# A nanobody against a Halomonas DNA methyltransferase

A surface that mixes hydrocarbon with charge poses a difficult problem for a binder, which must cover the nonpolar side chains without leaving nearby polar groups stripped of water and unpaired. The target here, the methylated-DNA–protein-cysteine methyltransferase of Halomonas, presented such a site, with leucines and prolines lying among acidic residues, arginines and exposed loop backbone. All structures and binding effects described here were computed, not measured.

Target sequence: MSHDTLDYYRPPDADALGLVLIRASAEGVTEIDFVDAETEPARPGPLTELAREQLAEYFAGSRRDFDLPLAPQGTDFQRRVWEALAGIPFGETRNYAELAEQLGSKGGQRAVGAANGRNPIAIVVPCHRVIGSDGRMTGYAGGIGRKRWLLAFEAGEVPMLLG

Starting nanobody (VHH) sequence: QLQLQESGPGLVKPSETLSLTCTVSGGFVGNIYYLWGWIRQPPGKGLEWIGDISFSGSTNYNPSLENRVTISVDTSKNQFSLKLSSVTAADTAVYYCARGHVKSRGDPGKAVRGQGTLVTVSS

Computed backbone of the complex, before any changes:
Amino acid sequence: MSHDTLDYYRPPDADALGLVLIRASAEGVTEIDFVDAETEPARPGPLTELAREQLAEYFAGSRRDFDLPLAPQGTDFQRRVWEALAGIPFGETRNYAELAEQLGSKGGQRAVGAANGRNPIAIVVPCHRVIGSDGRMTGYAGGIGRKRWLLAFEAGEVPMLLG
Amino acid sequence: QLQLQESGPGLVKPSETLSLTCTVSGGFVGNIYYLWGWIRQPPGKGLEWIGDISFSGSTNYNPSLENRVTISVDTSKNQFSLKLSSVTAADTAVYYCARGHVKSRGDPGKAVRGQGTLVTVSS
């Protein structure tokens, strides 16, 4: 019997963001990813329902921090990078070198960027908040367009959409 | 609603190890935004931060206690724990488990606390 659950969430600007897939195990949310279509039938559960609710609150502007158990697979270094991302406040950004220095890995911005790009849990683990030192928006798994949209939204530059 | 419930012995003999568990409900110890930790209040004194543990397993301990403190997490039970070794009467206090935010690490005034449990160190 499978304990894995999955569901889909449609953000308010589907042209810009498309469709979001949410996966969870018994331990927590394992994946939040941008997808083109519902290619796998939904198998919702309590954690995917909670994640959908919190994503809806985030896009409605009433939530800035997520209260979800996370179970992403990754190395110890990747998990340290993803945790450091959680320290970047809503509406703020950091560059890769700053994040590397925070992690005690001065000069390791390429490794930090790689770990940032391997983030399996978009939005909730805010990898979109890390940019290049020159302001370039590279290294986002969901694509630069989505990264730019999320940053503009968090800066208050996107009109609220009615659901 | 987030609820933090301390459990463990209320009486510990000197030189032994104080051991407490916090059971979390209405929230998740696997949350990347939060820290899980311990605060104590000795009789007639203010709150003293003991330490905390993050999502990545990174710990931050009060330097005055760090040689005696171990904090750990059991995500499968949604629990975290405190072990304080080599206790003396000075360790008698109300002990609180607490949830902090990664942005405010080490600040007991900004943490959400449990109800607290008195631990007395006595022969």

Residues were numbered sequentially along each chain, not by an antibody scheme. The nanobody met the target through its three binding loops, CDR1, CDR2 and CDR3. Each design was made from, and compared with, the best one so far, called the working design.

## 1. N31W/F55K/V102S

The first design altered every binding loop. Binder Asn31 had hydrogen-bonded to target Asp67 and the backbone of Phe66, Phe55 had rested on target Leu70, Pro72 and Arg79, and Val102 had touched target Ala86. Together the substitutions were predicted to weaken binding greatly, and the starting sequence was retained. No reliable bound arrangement emerged, so the loss could not be traced to any contact.

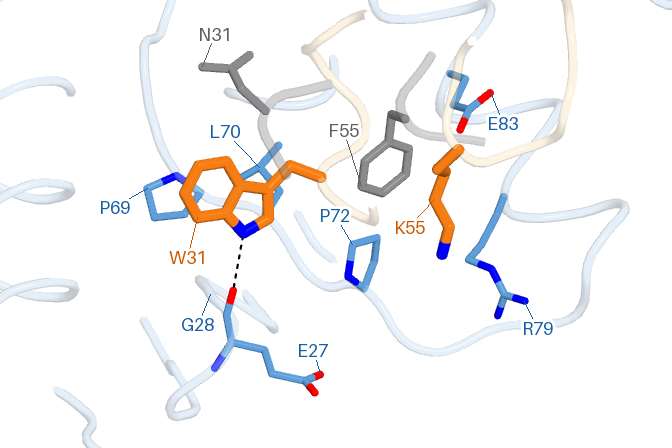
N31W and F55K near target Pro69, Leu70, Pro72 and Arg79, with old side chains in gray, new ones in orange and target residues in blue. The close-ups each come from a single predicted structure, whose polar contacts are dashed; the text counts only contacts that most of the models share.

## 2. G30S

Gly30 in CDR1, which formed a backbone-to-backbone hydrogen bond with target Leu70, became serine. The result was a far better predicted binder and became the working design. Ser30 kept the bond and also lay against target Pro69. That packing may have helped, and serine, being less flexible than glycine, may also have steadied the loop.

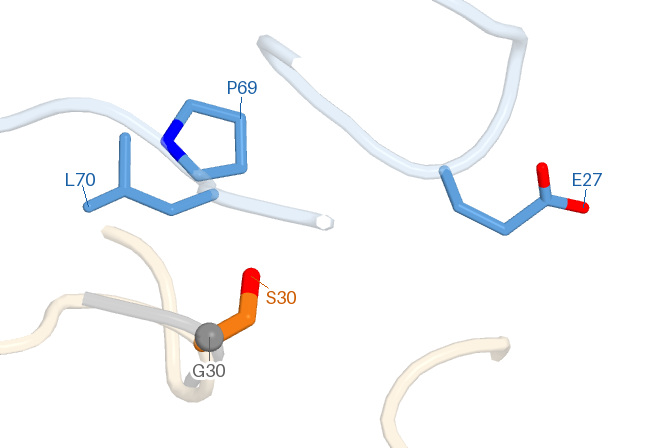
G30S beside target Pro69 and Leu70.

## 3. F28I

Isoleucine replaced Phe28 of CDR1, which spread across target Leu50, Asp67, Leu68 and Pro69. Predicted binding weakened sharply, and phenylalanine stayed. Ile28 reached only Pro69, suggesting that a shorter, branched side chain could not span this largely nonpolar patch as the ring had.

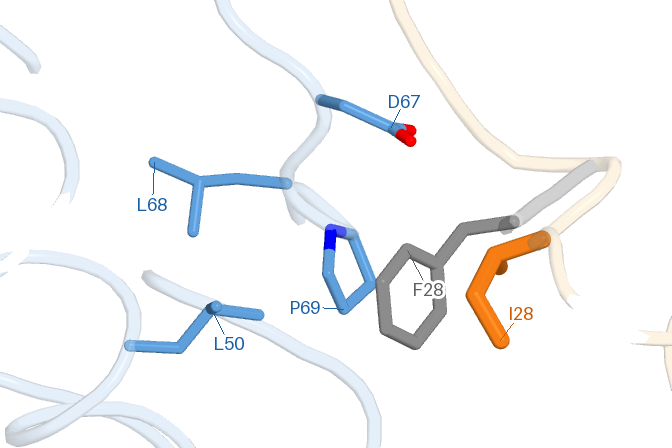
F28I with target Leu50, Asp67, Leu68 and Pro69.

## 4. K103S

In CDR3, Lys103 formed a salt bridge with target Asp65 and lay along Gly87 and Pro89. Its replacement by serine was predicted to strengthen binding and was carried forward. Ser103 merely grazed target Gly87, so the contacts did not explain the gain. Possibly the salt bridge had not repaid the cost of ordering and partly desolvating a long, charged side chain.

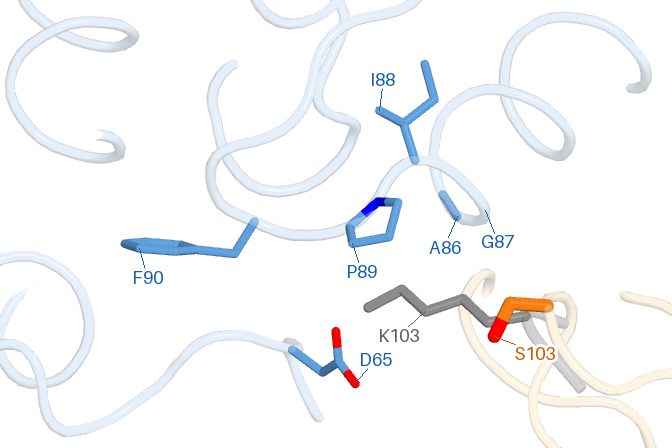
K103S near target Asp65, Gly87 and Pro89.

## 5. I32F

Ile32 of CDR1 sat among target Leu70, Trp82, Glu83, Ala86 and Val125. Phenylalanine in its place gave a much poorer predicted binder, which was set aside. The ring gave up Ala86 and reached target Pro72, while binder Phe55 lost its packing against Leu70, Pro72 and Arg79. The larger residue probably crowded its CDR2 neighbour off the surface they shared.

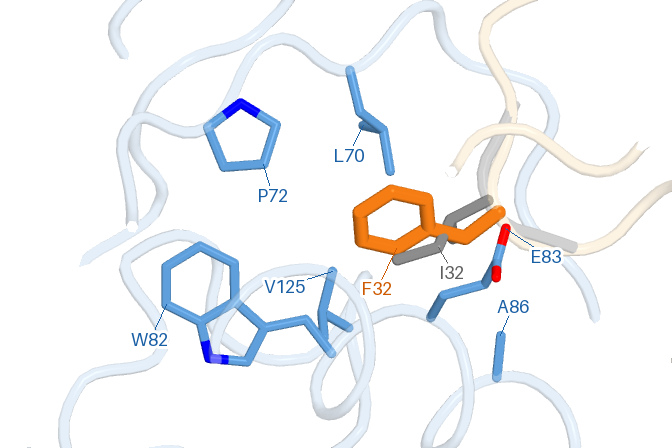
I32F among target Leu70, Pro72, Trp82, Glu83, Ala86 and Val125.

## 6. F28Y/N31D/F55W

This design added a hydroxyl to Phe28 on the target's Leu50 patch, placed a carboxylate where Asn31 had bonded to target Phe66 and Asp67, and enlarged the Phe55 ring over target Leu70, Pro72 and Arg79. The combination was predicted to weaken binding and was not kept.

Tyr28 no longer touched target Asp67, whereas Trp55 kept the old contacts and added a hydrogen bond to the backbone of target Leu70. Asp31 lost the asparagine's hydrogen bonds and brought its negative charge close to Asp67. Repulsion was a plausible cause, although none of these substitutions was tested alone.

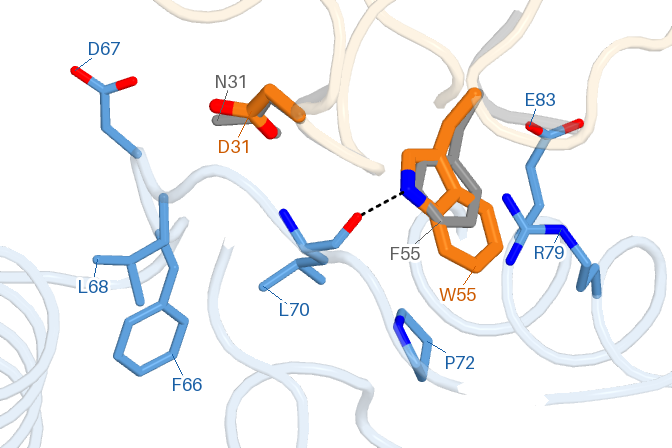
F55W and N31D with target Phe66, Asp67, Leu70, Pro72 and Arg79.

## 7. S54V

Ser54 in CDR2, hydrogen-bonded to target Glu83, was exchanged for valine. This made a poorer predicted binder, so serine remained. Val54 still touched Glu83, and binder Ser56 gained contact with target Arg79, but the hydrogen bond was gone. Covering a carboxylate with hydrocarbon while removing one of its donors was the likely penalty.

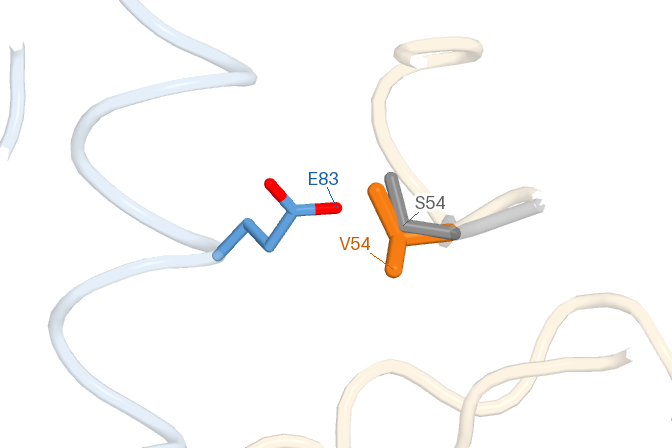
S54V beside target Glu83.

## 8. Y33K

Tyr33 of CDR1 lay against target Asp65, Phe66 and Ala86 and hydrogen-bonded to the backbone of Val124. Substituting lysine was predicted to weaken binding, and the working design stood.

Lys33 touched Asp65 and bonded to the backbone of Phe66, but formed no salt bridge. Elsewhere, binder Ile32 lost target Val125, Val102 lost target Ala86, and His101 lost its hydrogen bond to target Asp65. The tyrosine therefore seemed to support neighbouring contacts in both CDR1 and CDR3.

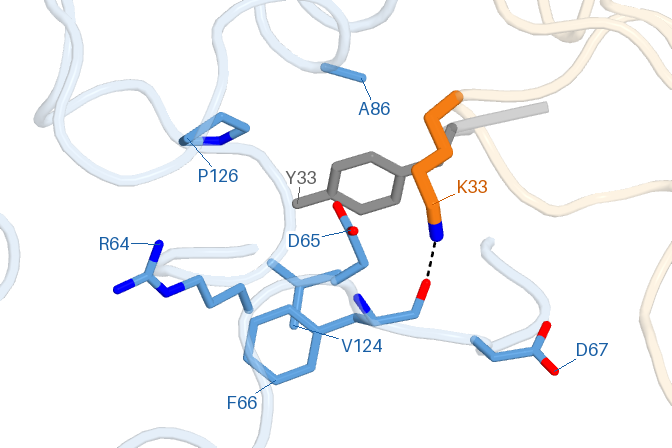
Y33K among target Asp65, Phe66, Ala86 and Val124.

## 9. S56G

Glycine replaced Ser56 of CDR2, which touched target Arg80 and bonded to Glu83 through both hydroxyl and backbone. The design was a poorer predicted binder and was dropped. Gly56 scarcely reached Glu83, although binder Ser54 now packed against that glutamate. Loss of the hydrogen bonds, perhaps with added loop flexibility, probably accounted for the result.

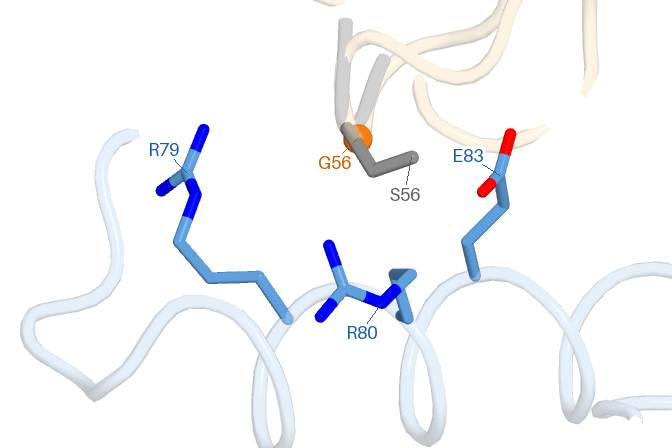
S56G near target Arg79, Arg80 and Glu83.

## 10. Y33F/W36L/H101N

Here Tyr33, bonded to the backbone of target Val124, lost its hydroxyl. Trp36 of CDR1, which had no persistent target contact, became leucine, and His101 of CDR3, bonded to target Asp65, became asparagine. Binding was predicted to be far weaker, and none of the three was retained. The complex could not be modelled with confidence, leaving open whether lost hydrogen bonds or altered packing within the nanobody were responsible.

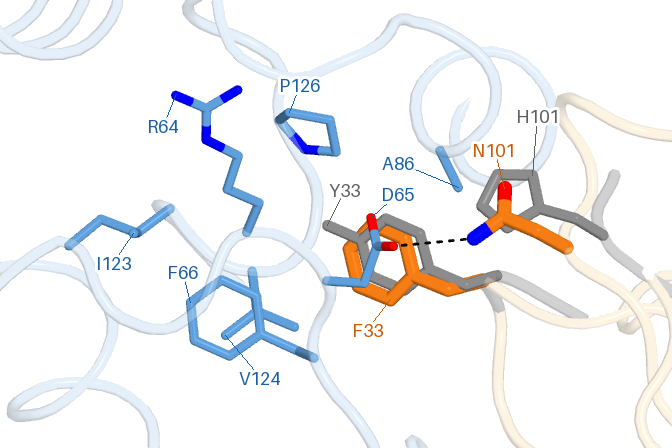
Y33F and H101N near target Asp65, Phe66, Ala86 and Val124.

## 11. I32V

Valine shortened binder residue 32 by one carbon where isoleucine had met target Leu70, Trp82, Glu83, Ala86 and Val125. Predicted binding was essentially unchanged, and the working design kept isoleucine. Val32 no longer reached Trp82 or Val125. Binder Asn31 also lost its bond to target Asp67, while Ser56 gained contact with target Arg79. The pocket appeared to tolerate a little empty space more readily than the bulk of phenylalanine.

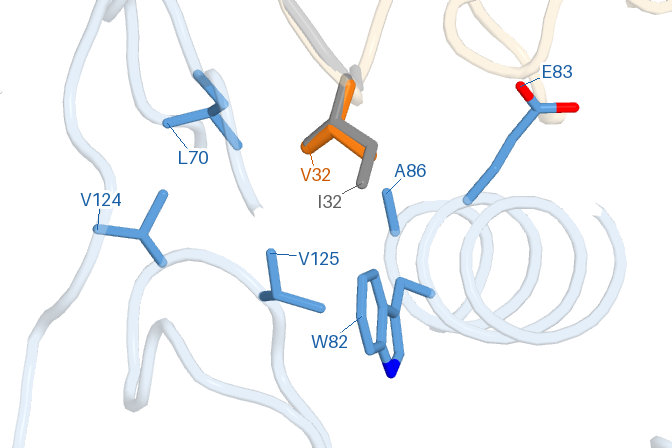
I32V among target Leu70, Trp82, Glu83, Ala86 and Val125.

## 12. F28W/S30G/F55N

This design enlarged Phe28 on the target's Leu50 patch, returned Ser30 to glycine beside target Leu70, and put asparagine where Phe55 had covered target Leu70, Pro72 and Arg79. It was a much poorer predicted binder and was discarded.

Trp28 added contact with target Leu47 and a backbone hydrogen bond to Asp67, and Gly30 still bonded to Leu70. Asn55 kept only its backbone bond to target Glu83, and binder Ser56 lost target Arg80. Reversing the gain of design 2 and removing the Phe55 ring could both have contributed, so the tryptophan's own effect remained unknown.

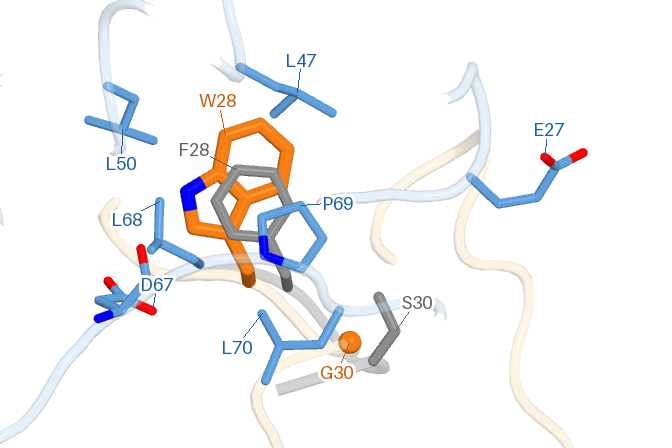
F28W and S30G with target Leu47, Leu50, Asp67, Pro69 and Leu70.

## 13. S56I

Binder Ser56, which touched target Arg80 and hydrogen-bonded to Glu83, was changed to isoleucine. The substitution was predicted to weaken binding and was not adopted. Ile56 packed against target Arg79, Arg80 and Glu83 without hydrogen bonding, and neighbouring Phe55 lost its Arg79 contact and its backbone bond to Glu83. Taken with the glycine result, this suggested that the position needed a small hydrogen-bond donor more than added surface.

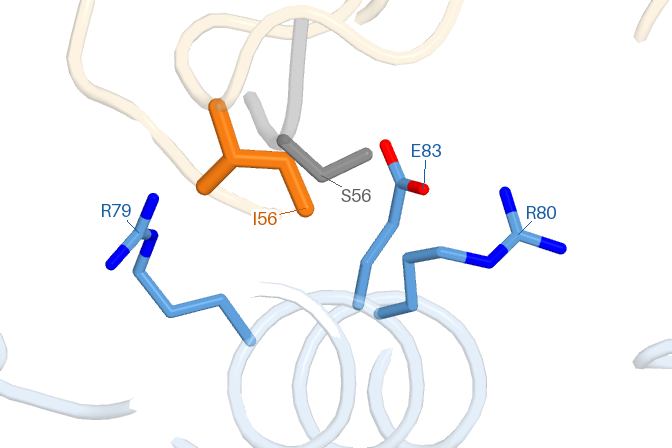
S56I beside target Arg79, Arg80 and Glu83.

## 14. N31S/W36Y/G109E

Asn31, bonded to target Asp67 and the backbone of Phe66, became serine. Trp36 in CDR1 and Gly109 in CDR3, neither in lasting contact with the target, became tyrosine and glutamate. The combination was predicted to strengthen binding and became the working design.

Ser31 only brushed target Phe66, Asp67 and Leu68, and Tyr36 and Glu109 made no lasting contact either. However, binder Tyr34 now packed against Asp67, and binder Arg99 formed a salt bridge with it. The benefit thus seemed indirect, although this design alone could not assign it to one substitution.

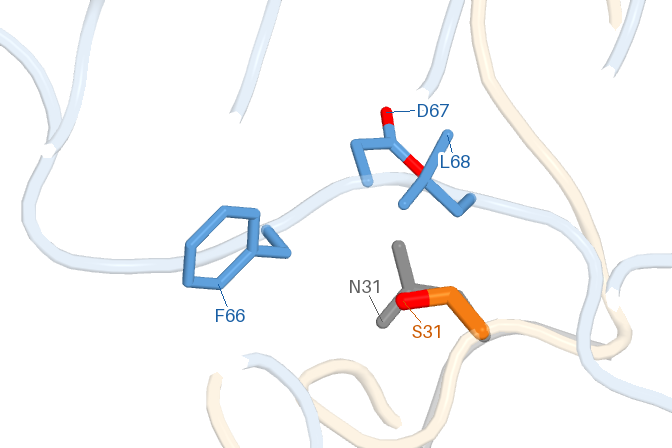
N31S near target Phe66, Asp67 and Leu68.

## 15. S31N

Ser31, in glancing contact with target Phe66, Asp67 and Leu68, was returned to asparagine while Tyr36 and Glu109 stayed. This gave a poorer predicted binder, and serine was kept. Asn31 recovered its hydrogen bonds to Phe66 and Asp67, but binder Tyr34 and Arg99 lost their hold on Asp67. In this background at least, the smaller residue probably helped by leaving the aspartate accessible to more favorable partners.

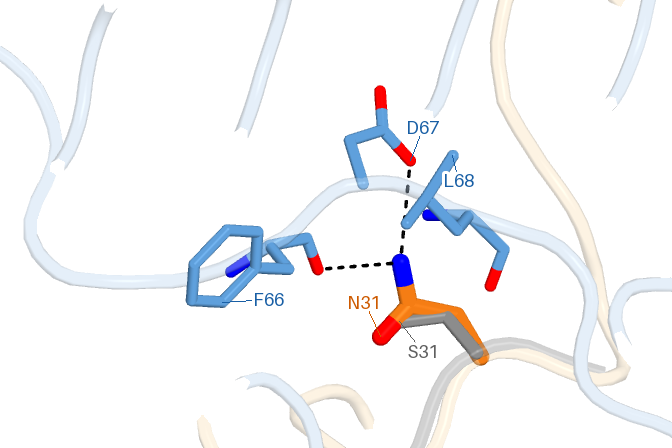
S31N near target Phe66, Asp67 and Leu68.

## The final design

Design 14 was the best overall. It carried G30S/N31S/W36Y/K103S/G109E and was a far better predicted binder than the starting nanobody.

Final sequence: QLQLQESGPGLVKPSETLSLTCTVSGGFVSSIYYLYGWIRQPPGKGLEWIGDISFSGSTNYNPSLENRVTISVDTSKNQFSLKLSSVTAADTAVYYCARGHVSSRGDPEKAVRGQGTLVTVSS

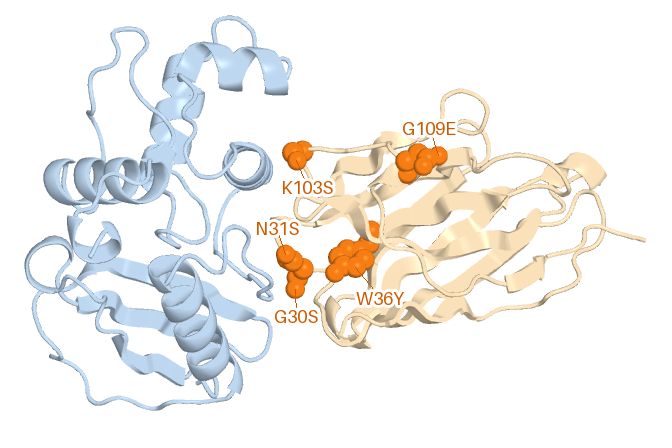
The whole final complex, with the target in pale blue, the binder in pale orange and side chains that differ from the start as orange spheres.

## What this target wants from a binder

The predictions favored nonpolar side chains matched in shape to each patch. In CDR1 these were Phe28 across target Leu50, Leu68 and Pro69, and isoleucine or valine at position 32 against target Leu70 and Ala86. Tyr33 combined ring packing with a bond to the backbone of target Val124. Phe55 of CDR2 covered target Leu70, Pro72 and Arg79, though it was never varied alone.

Around the target's acidic residues, the predictions favored serines at binder positions 54 and 56 for Glu83, and a serine at 31 that apparently let Tyr34 and Arg99 reach Asp67. Binder His101, also never varied alone, paired with target Asp65. Serine was further preferred to glycine at binder position 30 and to lysine at 103.

The changes to avoid, by these predictions, were trading the ring for isoleucine at binder position 28 or for lysine at 33, overfilling position 32, removing the hydroxyls facing target Glu83 and, less certainly, placing a negative charge beside target Asp67.